Fitting a nanobody to a HicA family toxin

The target, a bacterial HicA family toxin from a type II toxin-antitoxin system: MGRRRIWKPRQVIRALRRLGFTQDRKRGKGDHIWFYKQVICLGSEKHTITTMIDPGVDDIPHSTMGYILDALALDDERFYKAYKGKYTEEMYEEYLLTVPKKRLLPPAMRR

The starting binder, a nanobody: QVQLQESGGGLVQAGGSLRLSCAASGNTDSIIETGWYRQAPGKEREFVAAIFIGGDTYYADSVKGRFTISRDNAKNTVYLQMNSLKPEDTAVYYCASNLGFYWGQGTQVTVSS

Backbone model:
């Protein structure tokens, strides 16, 4: 509540774009919006980070926000700074150089 | 909306090969990732292989070196080439896109001794 931020779809979209994510160019009405970013992670390994948003919700559920942040390997504070323009795409890319590819995989693929 | 259709399953002897196909239709421009999952009787569904829009590929440890995932963009089709098949590979194989947001109906692969 007081320390727990409520995220709206437009805020998440803005943060993702500022972090250099590509929004799916073509989508049907009422569909979820998919984002991806091709990144370099620990060991110079290439990876595609993927996440999605339901633009039809008023507020993004806390649990859904947790899944989004986990996929990005980010915490709420840095993601909010990205939304504000204070945590940049370059900072994110530099951070990802320290993150193992396995950490960025969906949980099902980590096994 | 995306529809996925698997094909290529069947019965094969241990040591043999099969190639599975996953043909996508509908709003295929929305596909960022396509993967294969499998489920054997009495077991949980498990990840097999995936290919992302950028061409990066991923494999479960149990299939590395034996299975190869590939993509034909012109046909909107993803393939799983399965070599050196073992009885343990017997399962229903499912194609899924966008990390399991879209699923096919599955195709049976049976590997006999």
């Amino acid at each position: 509540m007081g320390r727990r931020r409520i995220w709206k779809p437009r805020q998440v979209i803005r943060a993702l774009r500022r972090l250099g994510f590509t929004q799916d160019r073509k989508r049907g009405k009422g569909d979820h919006i998919w984002f991806y970013k091709q990144v370099i992670c620990l060991g110079s390994e290439k990876h595609t980070i993927t996440t999605m948003i339901d633009p039809g919700v008023d507020d993004i559920p806390h649990s859904t926000m947790g899944y989004i942040l986990d996929a990005l390997a980010l915490d709420d504070e840095r993601f909010y700074k990205a939304y504000k323009g204070k945590y940049t795409e370059e900072m994110y890319e530099e951070y990802l150089l320290t993150v193992p590819k396995k950490r960025l995989l969906p949980p099902a693929m980590r096994r | 909306q995306v529809q996925l259709q698997e094909s290529g399953g069947g019965l094969v002897q241990a040591g043999g090969s099969l190639r599975l196909s996953c043909a996508a239709s509908g709003n295929t421009d929305s596909i960022i990732e396509t993967g294969w999952y499998r489920q054997a009787p009495g077991k949980e569904r498990e990840f097999v292989a995936a290919i992302f829009i950028g061409g990066d590929t991923y494999y479960a440890d149990s299939v590395k070196g034996r299975f190869t995932i590939s993509r034909d963009n012109a046909k909107n089709t993803v393939y799983l080439q399965m070599n050196s098949l073992k009885p343990e590979d017997t399962a229903v194989y499912y194609c899924a896109s966008n990390l399991g947001f879209y699923w096919g109906q599955g195709t049976q692969v049976t590997v006999s001794s």

The site centres on target strands bearing Trp34, Tyr36, His47, Thr48 and Thr50, together with loop residues such as Lys26 and Pro106 and the helical Met109. Numbering runs sequentially along each chain and follows no antibody scheme. Every structure and outcome here is computed, and none has been checked at the bench.

Each candidate makes its swaps in the working design, the best binder so far, which is initially the starting sequence.

1. Problem: Binder Leu99, in CDR3, rests against target Thr50 and Pro106. Does the L99F variant hold onto the target as well as before? Solution: No, it is predicted to hold far less well. No reliable bound arrangement emerges, perhaps because a rigid ring fits poorly in leucine's space.

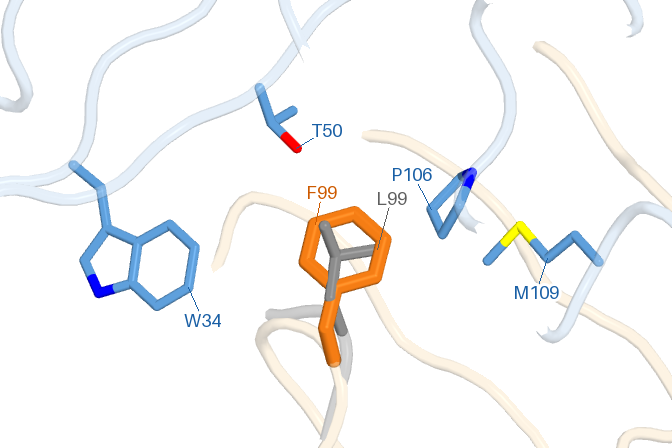
L99F, with the old side chain gray, the new one orange, and target Trp34, Thr50, Pro106 and Met109 blue. These views use one predicted model apiece and draw its polar contacts as dashes; the description keeps to bonds found in a majority of the models.

2. Problem: Binder Ile32 (CDR1) touches target Trp34, Tyr36 and Thr50, while binder Asn98 (CDR3) also meets Trp34. Tighter or looser binding after I32L and N98L? Solution: Much looser, by prediction. The binder's placement becomes uncertain. Packing around Trp34 may suffer, but either swap could be responsible.

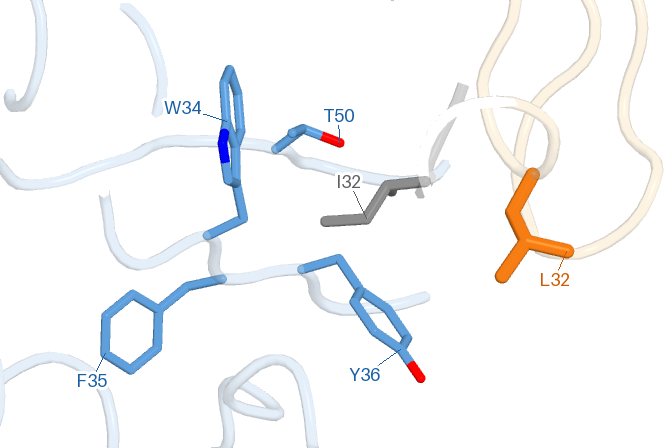
I32L, overlaid on the earlier pose, near target Trp34, Tyr36 and Thr50.

3. Problem: Binder Asp56, in CDR2, hydrogen-bonds to the backbone and side chain of target Thr48. Does D56N make the association less stable? Solution: Yes, computed stability falls sharply. No dependable complex appears. A neutral amide replaces one accepting oxygen with a donor, which may spoil the paired bonds.

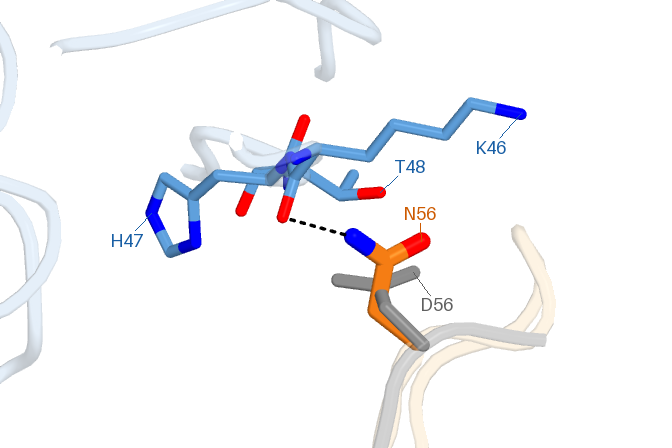
D56N beside target Lys46, His47 and Thr48.

4. Problem: L99R puts arginine where binder Leu99 meets target Thr50 and Pro106. Is this an improvement on the working design? Solution: No, it is a large predicted step backward. The binder finds no clear seat, and a long, charged side chain probably suits this partly nonpolar spot poorly.

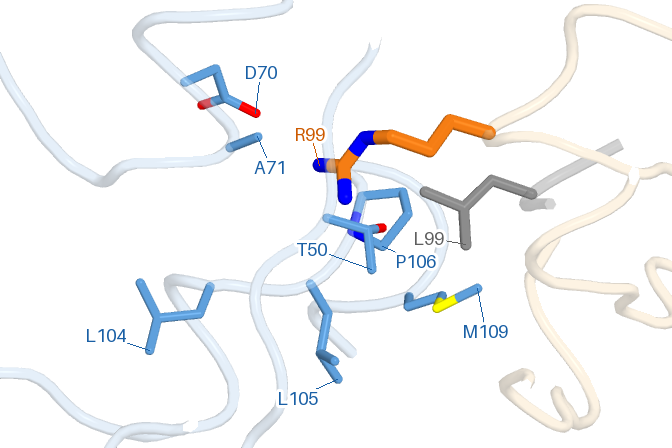
L99R among target Thr50, Asp70, Leu105, Pro106 and Met109.

5. Problem: Binder Phe52 (CDR2) lies against target Thr48 and Met109, and binder Leu99 against target Thr50 and Pro106. Does a variant with F52I and L99I hold on as well? Solution: No, its modelled grip is far weaker. The bound geometry is unresolved, and we cannot separate losing the ring from moving leucine's branch point.

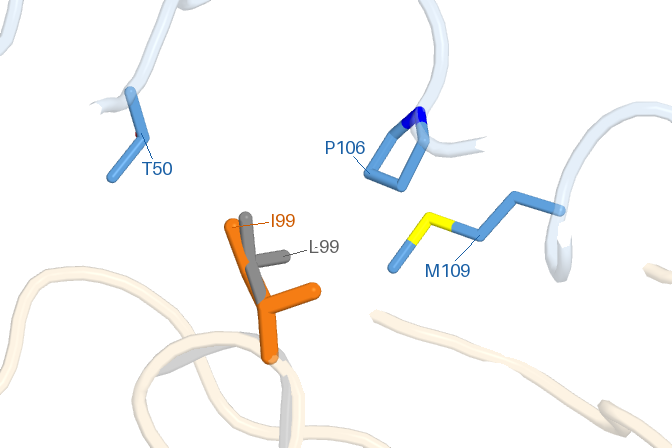
L99I, overlaid on the earlier pose, with target Thr50, Pro106 and Met109.

6. Problem: Binder Ile53, in CDR2, leans on target Tyr36. Tighter or looser after I53L? Solution: Predicted binding is much looser. No trustworthy pose results in this sequence background, so contacts cannot explain the cost of so modest a swap.

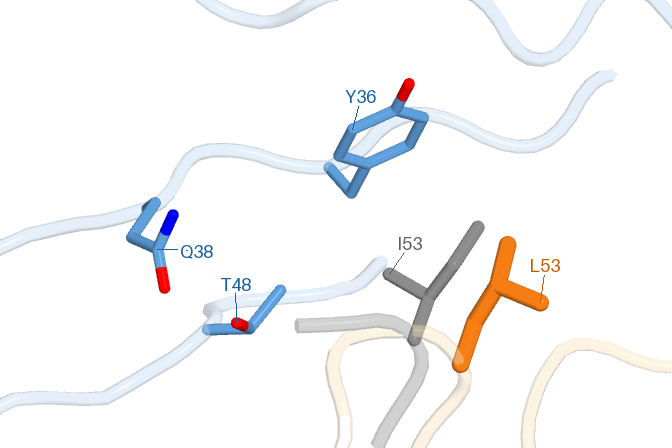
I53L near target Tyr36, Gln38 and Thr48.

7. Problem: Binder Ala50, in CDR2, sits against target Met109. Does A50S destabilize the association? Solution: Yes, the expected loss is large. The complex is poorly defined, possibly because a hydroxyl is costly to bury against methionine.

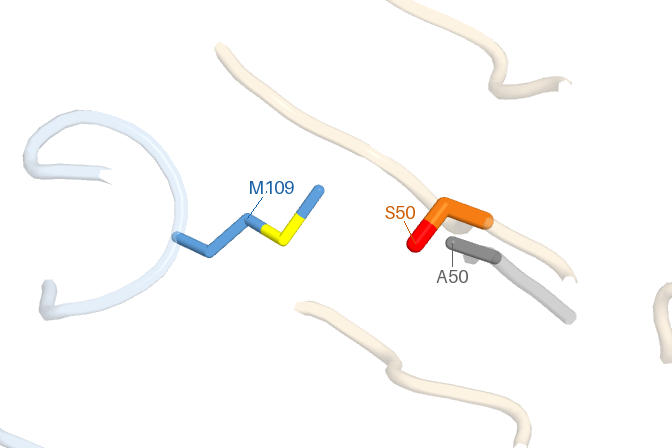
A50S beside target Met109.

8. Problem: Binder Glu33, in CDR1, only grazes target Met109. Does E33D improve on the working design? Solution: No, it is a major computed setback. The shorter side chain keeps its charge, yet no convincing pose remains. The faint original contact does not explain this.

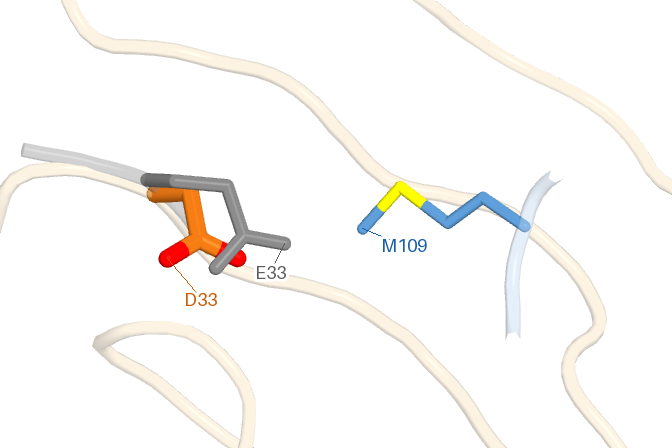
E33D near target Met109.

9. Problem: A50I enlarges binder Ala50 where it meets target Met109. Does this variant hold on as well as before? Solution: No, it is expected to hold far less well. Its position on the target is unsettled. Isoleucine is nonpolar like alanine, so crowding is a plausible cause.

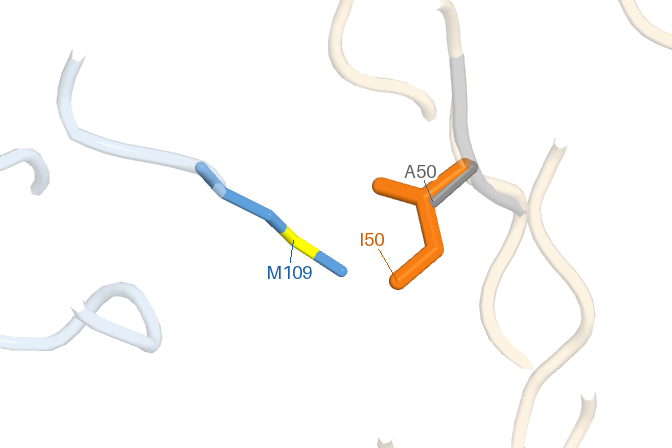
A50I, overlaid on the earlier pose, beside target Met109.

10. Problem: D56S puts serine where binder Asp56 hydrogen-bonds to target Thr48. Tighter or looser? Solution: Far looser in the prediction. No reliable interface forms. Serine and asparagine can both make hydrogen bonds, so their shared result suggests that the carboxylate itself matters.

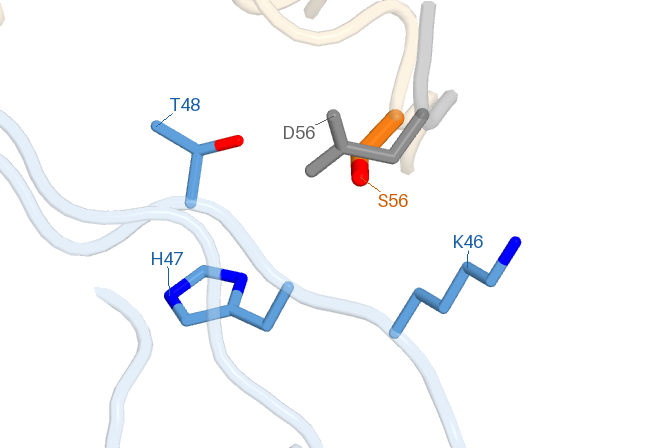
D56S with target Lys46, His47 and Thr48.

11. Problem: L99Q brings an amide to the spot where binder Leu99 touches target Thr50 and Pro106. Does the association become less stable? Solution: Yes, modelled stability drops, though less than with phenylalanine or arginine. Gln99 hydrogen-bonds to Thr50 and still meets Pro106, while binder Phe52 gains contact with Thr50. The new bond may not repay the cost of stripping water from the amide.

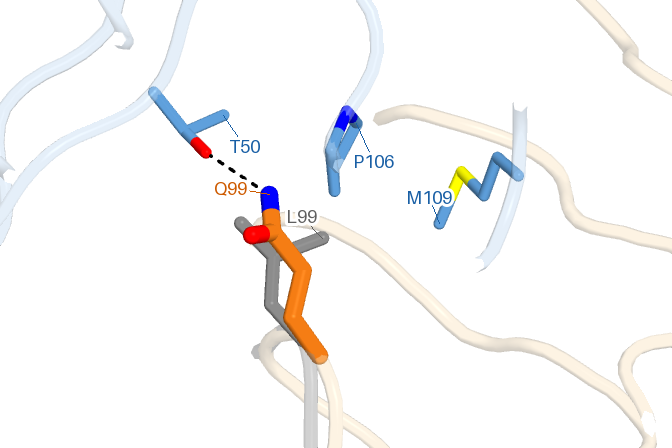
L99Q near target Thr50, Pro106 and Met109.

12. Problem: Binder Tyr58 (CDR2) hydrogen-bonds to target His47 and lies against Lys101 and Leu105. Binder Phe101 (CDR3) nestles against target His32, Trp34 and Met52. Are Y58F and F101R together an improvement? Solution: No, predicted binding is far worse. The pose is uncertain, and the missing hydroxyl, the exchange of a ring for a charge, or both could be the cause.

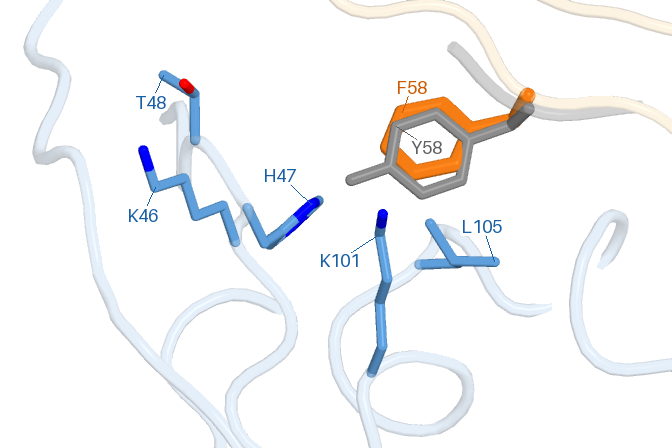
Y58F among target His47, Lys101 and Leu105.

13. Problem: F101V shrinks binder Phe101 where it meets target His32, Trp34 and Met52. Does the variant keep its hold? Solution: No, its computed hold is much weaker. No well-defined complex appears, and valine is probably too small to cover this patch.

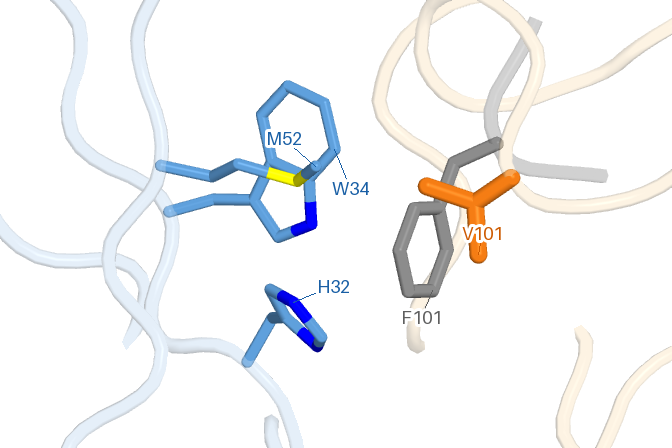
F101V with target His32, Trp34 and Met52.

14. Problem: In CDR1, binder Asn27 brushes target Lys26, Gly28 and Asp31, and binder Ser30 skims target Asp24 and Lys26. Tighter or looser after N27G and S30I? Solution: Tighter, by prediction, and both swaps enter the working design. Gly27 has no lasting target contact, but Ile30 packs against target Asp24 and Tyr36, and its backbone hydrogen-bonds to Asp24. Binder Asp29 gains packing and a hydrogen bond with target Trp34, although it nears the like-charged Asp24. Added nonpolar surface and a more pliable loop may both help, but neither swap is tested alone.

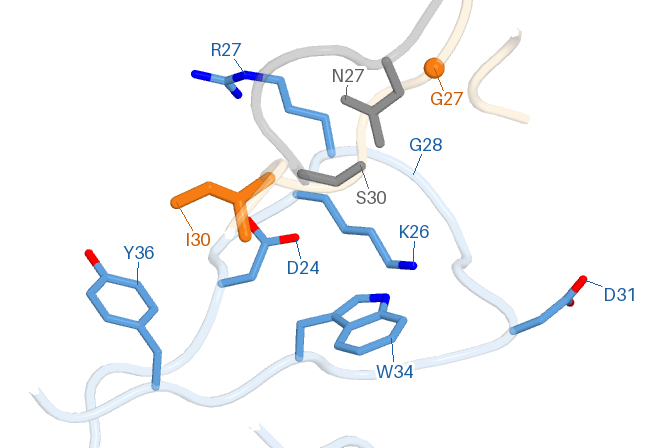
S30I and N27G near target Asp24, Lys26, Trp34 and Tyr36.

15. Problem: Binder Thr28, in CDR1, makes only glancing contact with target Asp24, Lys26 and Arg27. Does T28V make the association less stable? Solution: Yes, it is predicted to be far less stable. Val28 makes no persistent target contact, and binder Asp29 leaves target Asp24 but also loses its bond and packing with Trp34. Threonine's hydroxyl may help shape the loop that positions Asp29.

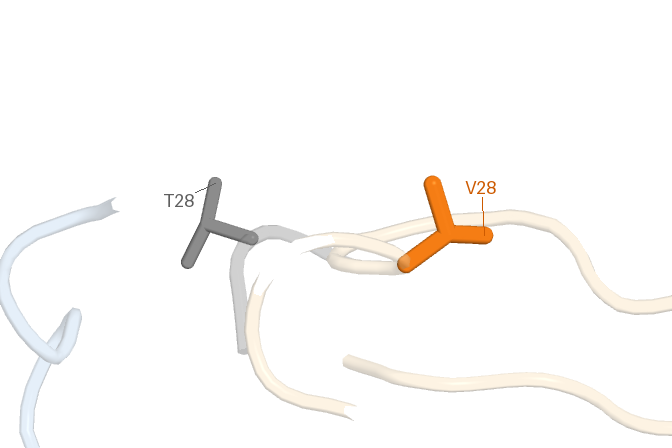
T28V, with the old binder overlaid on the new pose and no target residue near enough to draw.

16. Problem: Binder Asp56 now touches target His47 as well as bonding to Thr48. Is D56E an improvement on the working design? Solution: Yes, a predicted improvement, and it is carried forward. Glu56 keeps those interactions, binder Phe52 gains contact with His47, and binder Tyr102 hydrogen-bonds to target His32. A longer reach may preserve the carboxylate's bonds while letting the binder settle more favorably.

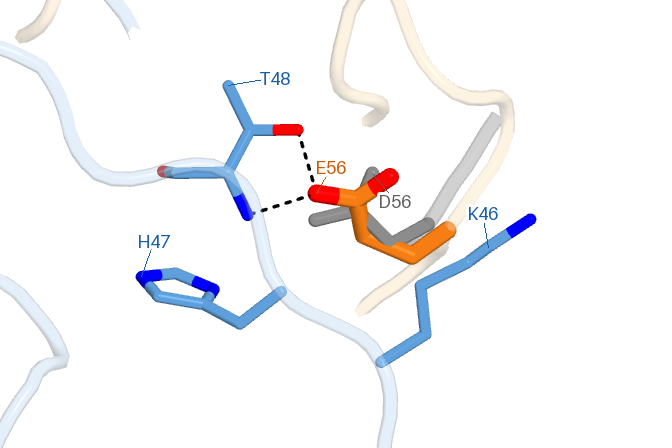
D56E beside target Lys46, His47 and Thr48.

17. Problem: Binder Asn98 rests on target Trp34. Does the N98S variant hold on as well as before? Solution: No, its expected grip is far weaker. The binder cannot be placed reliably, perhaps because serine offers the indole ring too little surface.

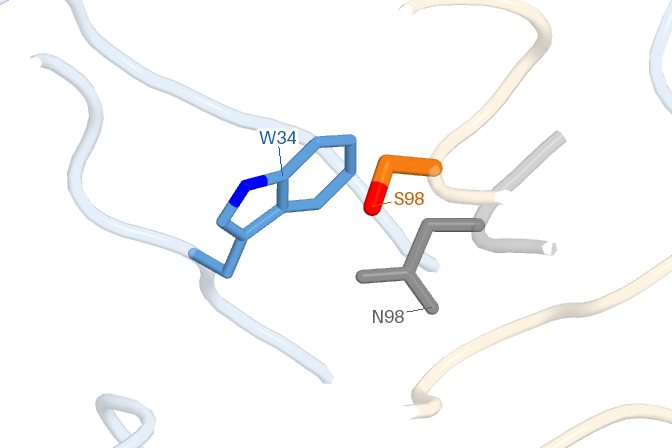
N98S beside target Trp34.

18. Problem: Binder Tyr58 hydrogen-bonds to target His47 and the Lys46 backbone, and touches target Lys101 and Leu105. Binder Asn98 meets target Trp34. Tighter or looser after Y58K and N98D? Solution: Much looser, as modelled. No clear binding mode survives. A positive charge near target lysines or a negative one against tryptophan could each be unfavorable.

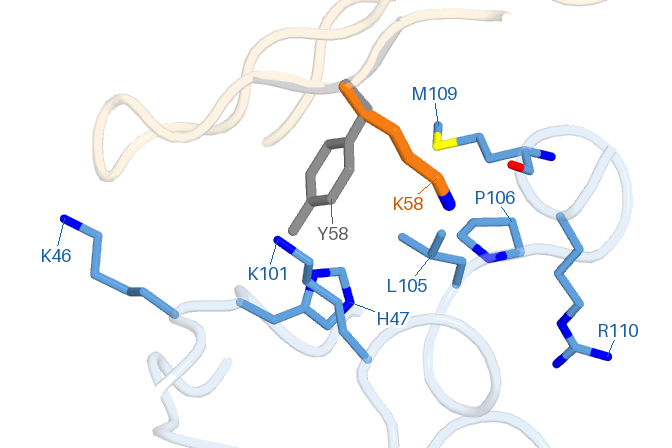
Y58K, overlaid on the earlier pose, among target Lys46, His47, Lys101 and Leu105.

19. Problem: Binder Ile53 still leans on target Tyr36. Does I53L destabilize the association in the present working design? Solution: No, the computed association becomes more stable, and the swap is kept. Leu53 touches the same tyrosine, so contacts do not explain the gain. Since this swap fares badly in candidate 6, the intervening swaps may have changed how leucine fits.

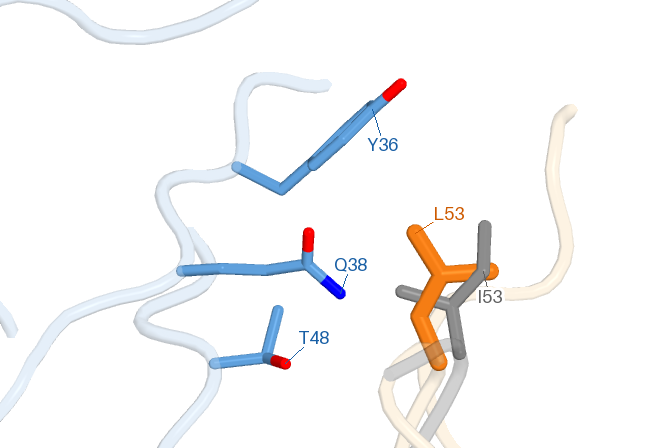
I53L near target Tyr36, Gln38 and Thr48.

The best design overall is candidate 19, which carries N27G, S30I, I53L and D56E. It has a confidently modelled interface and is predicted to bind far better than the start.

Its sequence: QVQLQESGGGLVQAGGSLRLSCAASGGTDIIIETGWYRQAPGKEREFVAAIFLGGETYYADSVKGRFTISRDNAKNTVYLQMNSLKPEDTAVYYCASNLGFYWGQGTQVTVSS

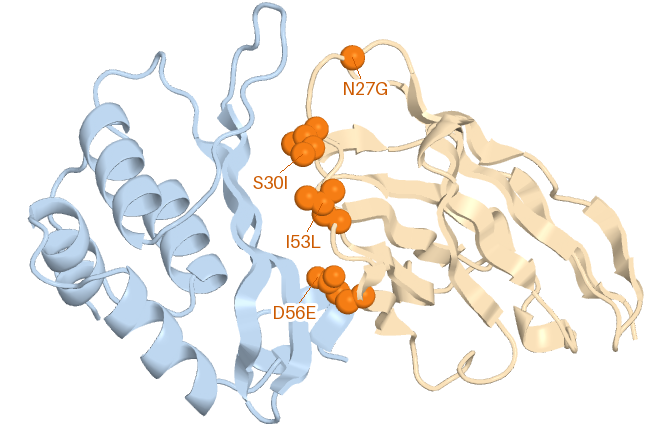
The final complex, with the target pale blue, the binder pale orange and the side chains that differ from the start as orange spheres.

What does this target want from a binder? The predictions favor close, mostly nonpolar cover over its strands. Binder Ile30, Ile32 and Leu53 gather around target Tyr36, while binder Ile32, Asn98 and the aromatic Phe101 meet target Trp34. Leucine is the preferred residue among those tried at binder position 99, against target Thr50 and Pro106. Target Met109 is met by binder Glu33, Phe47, Phe52 and Ala50, the last best kept small and nonpolar.

For polar anchors, the predictions favor a carboxylate at binder position 56, preferably glutamate, bonding to target Thr48. The best design also retains binder Tyr58 bonding to target His47, and pairs Gly27 with Ile30 in a CDR1 loop whose Asp29 bonds to target His32 and Trp34.

In the binder, the predictions argue against neutralizing position 56, shrinking 98 or 101, adding bulk or polarity at 50, and putting a ring or a polar side chain at 99. They also favor keeping Thr28 and Glu33, however light their initial contacts look. Leucine at 53 is favored only with the other retained swaps in place, so a swap rejected in one background can deserve another try in the next.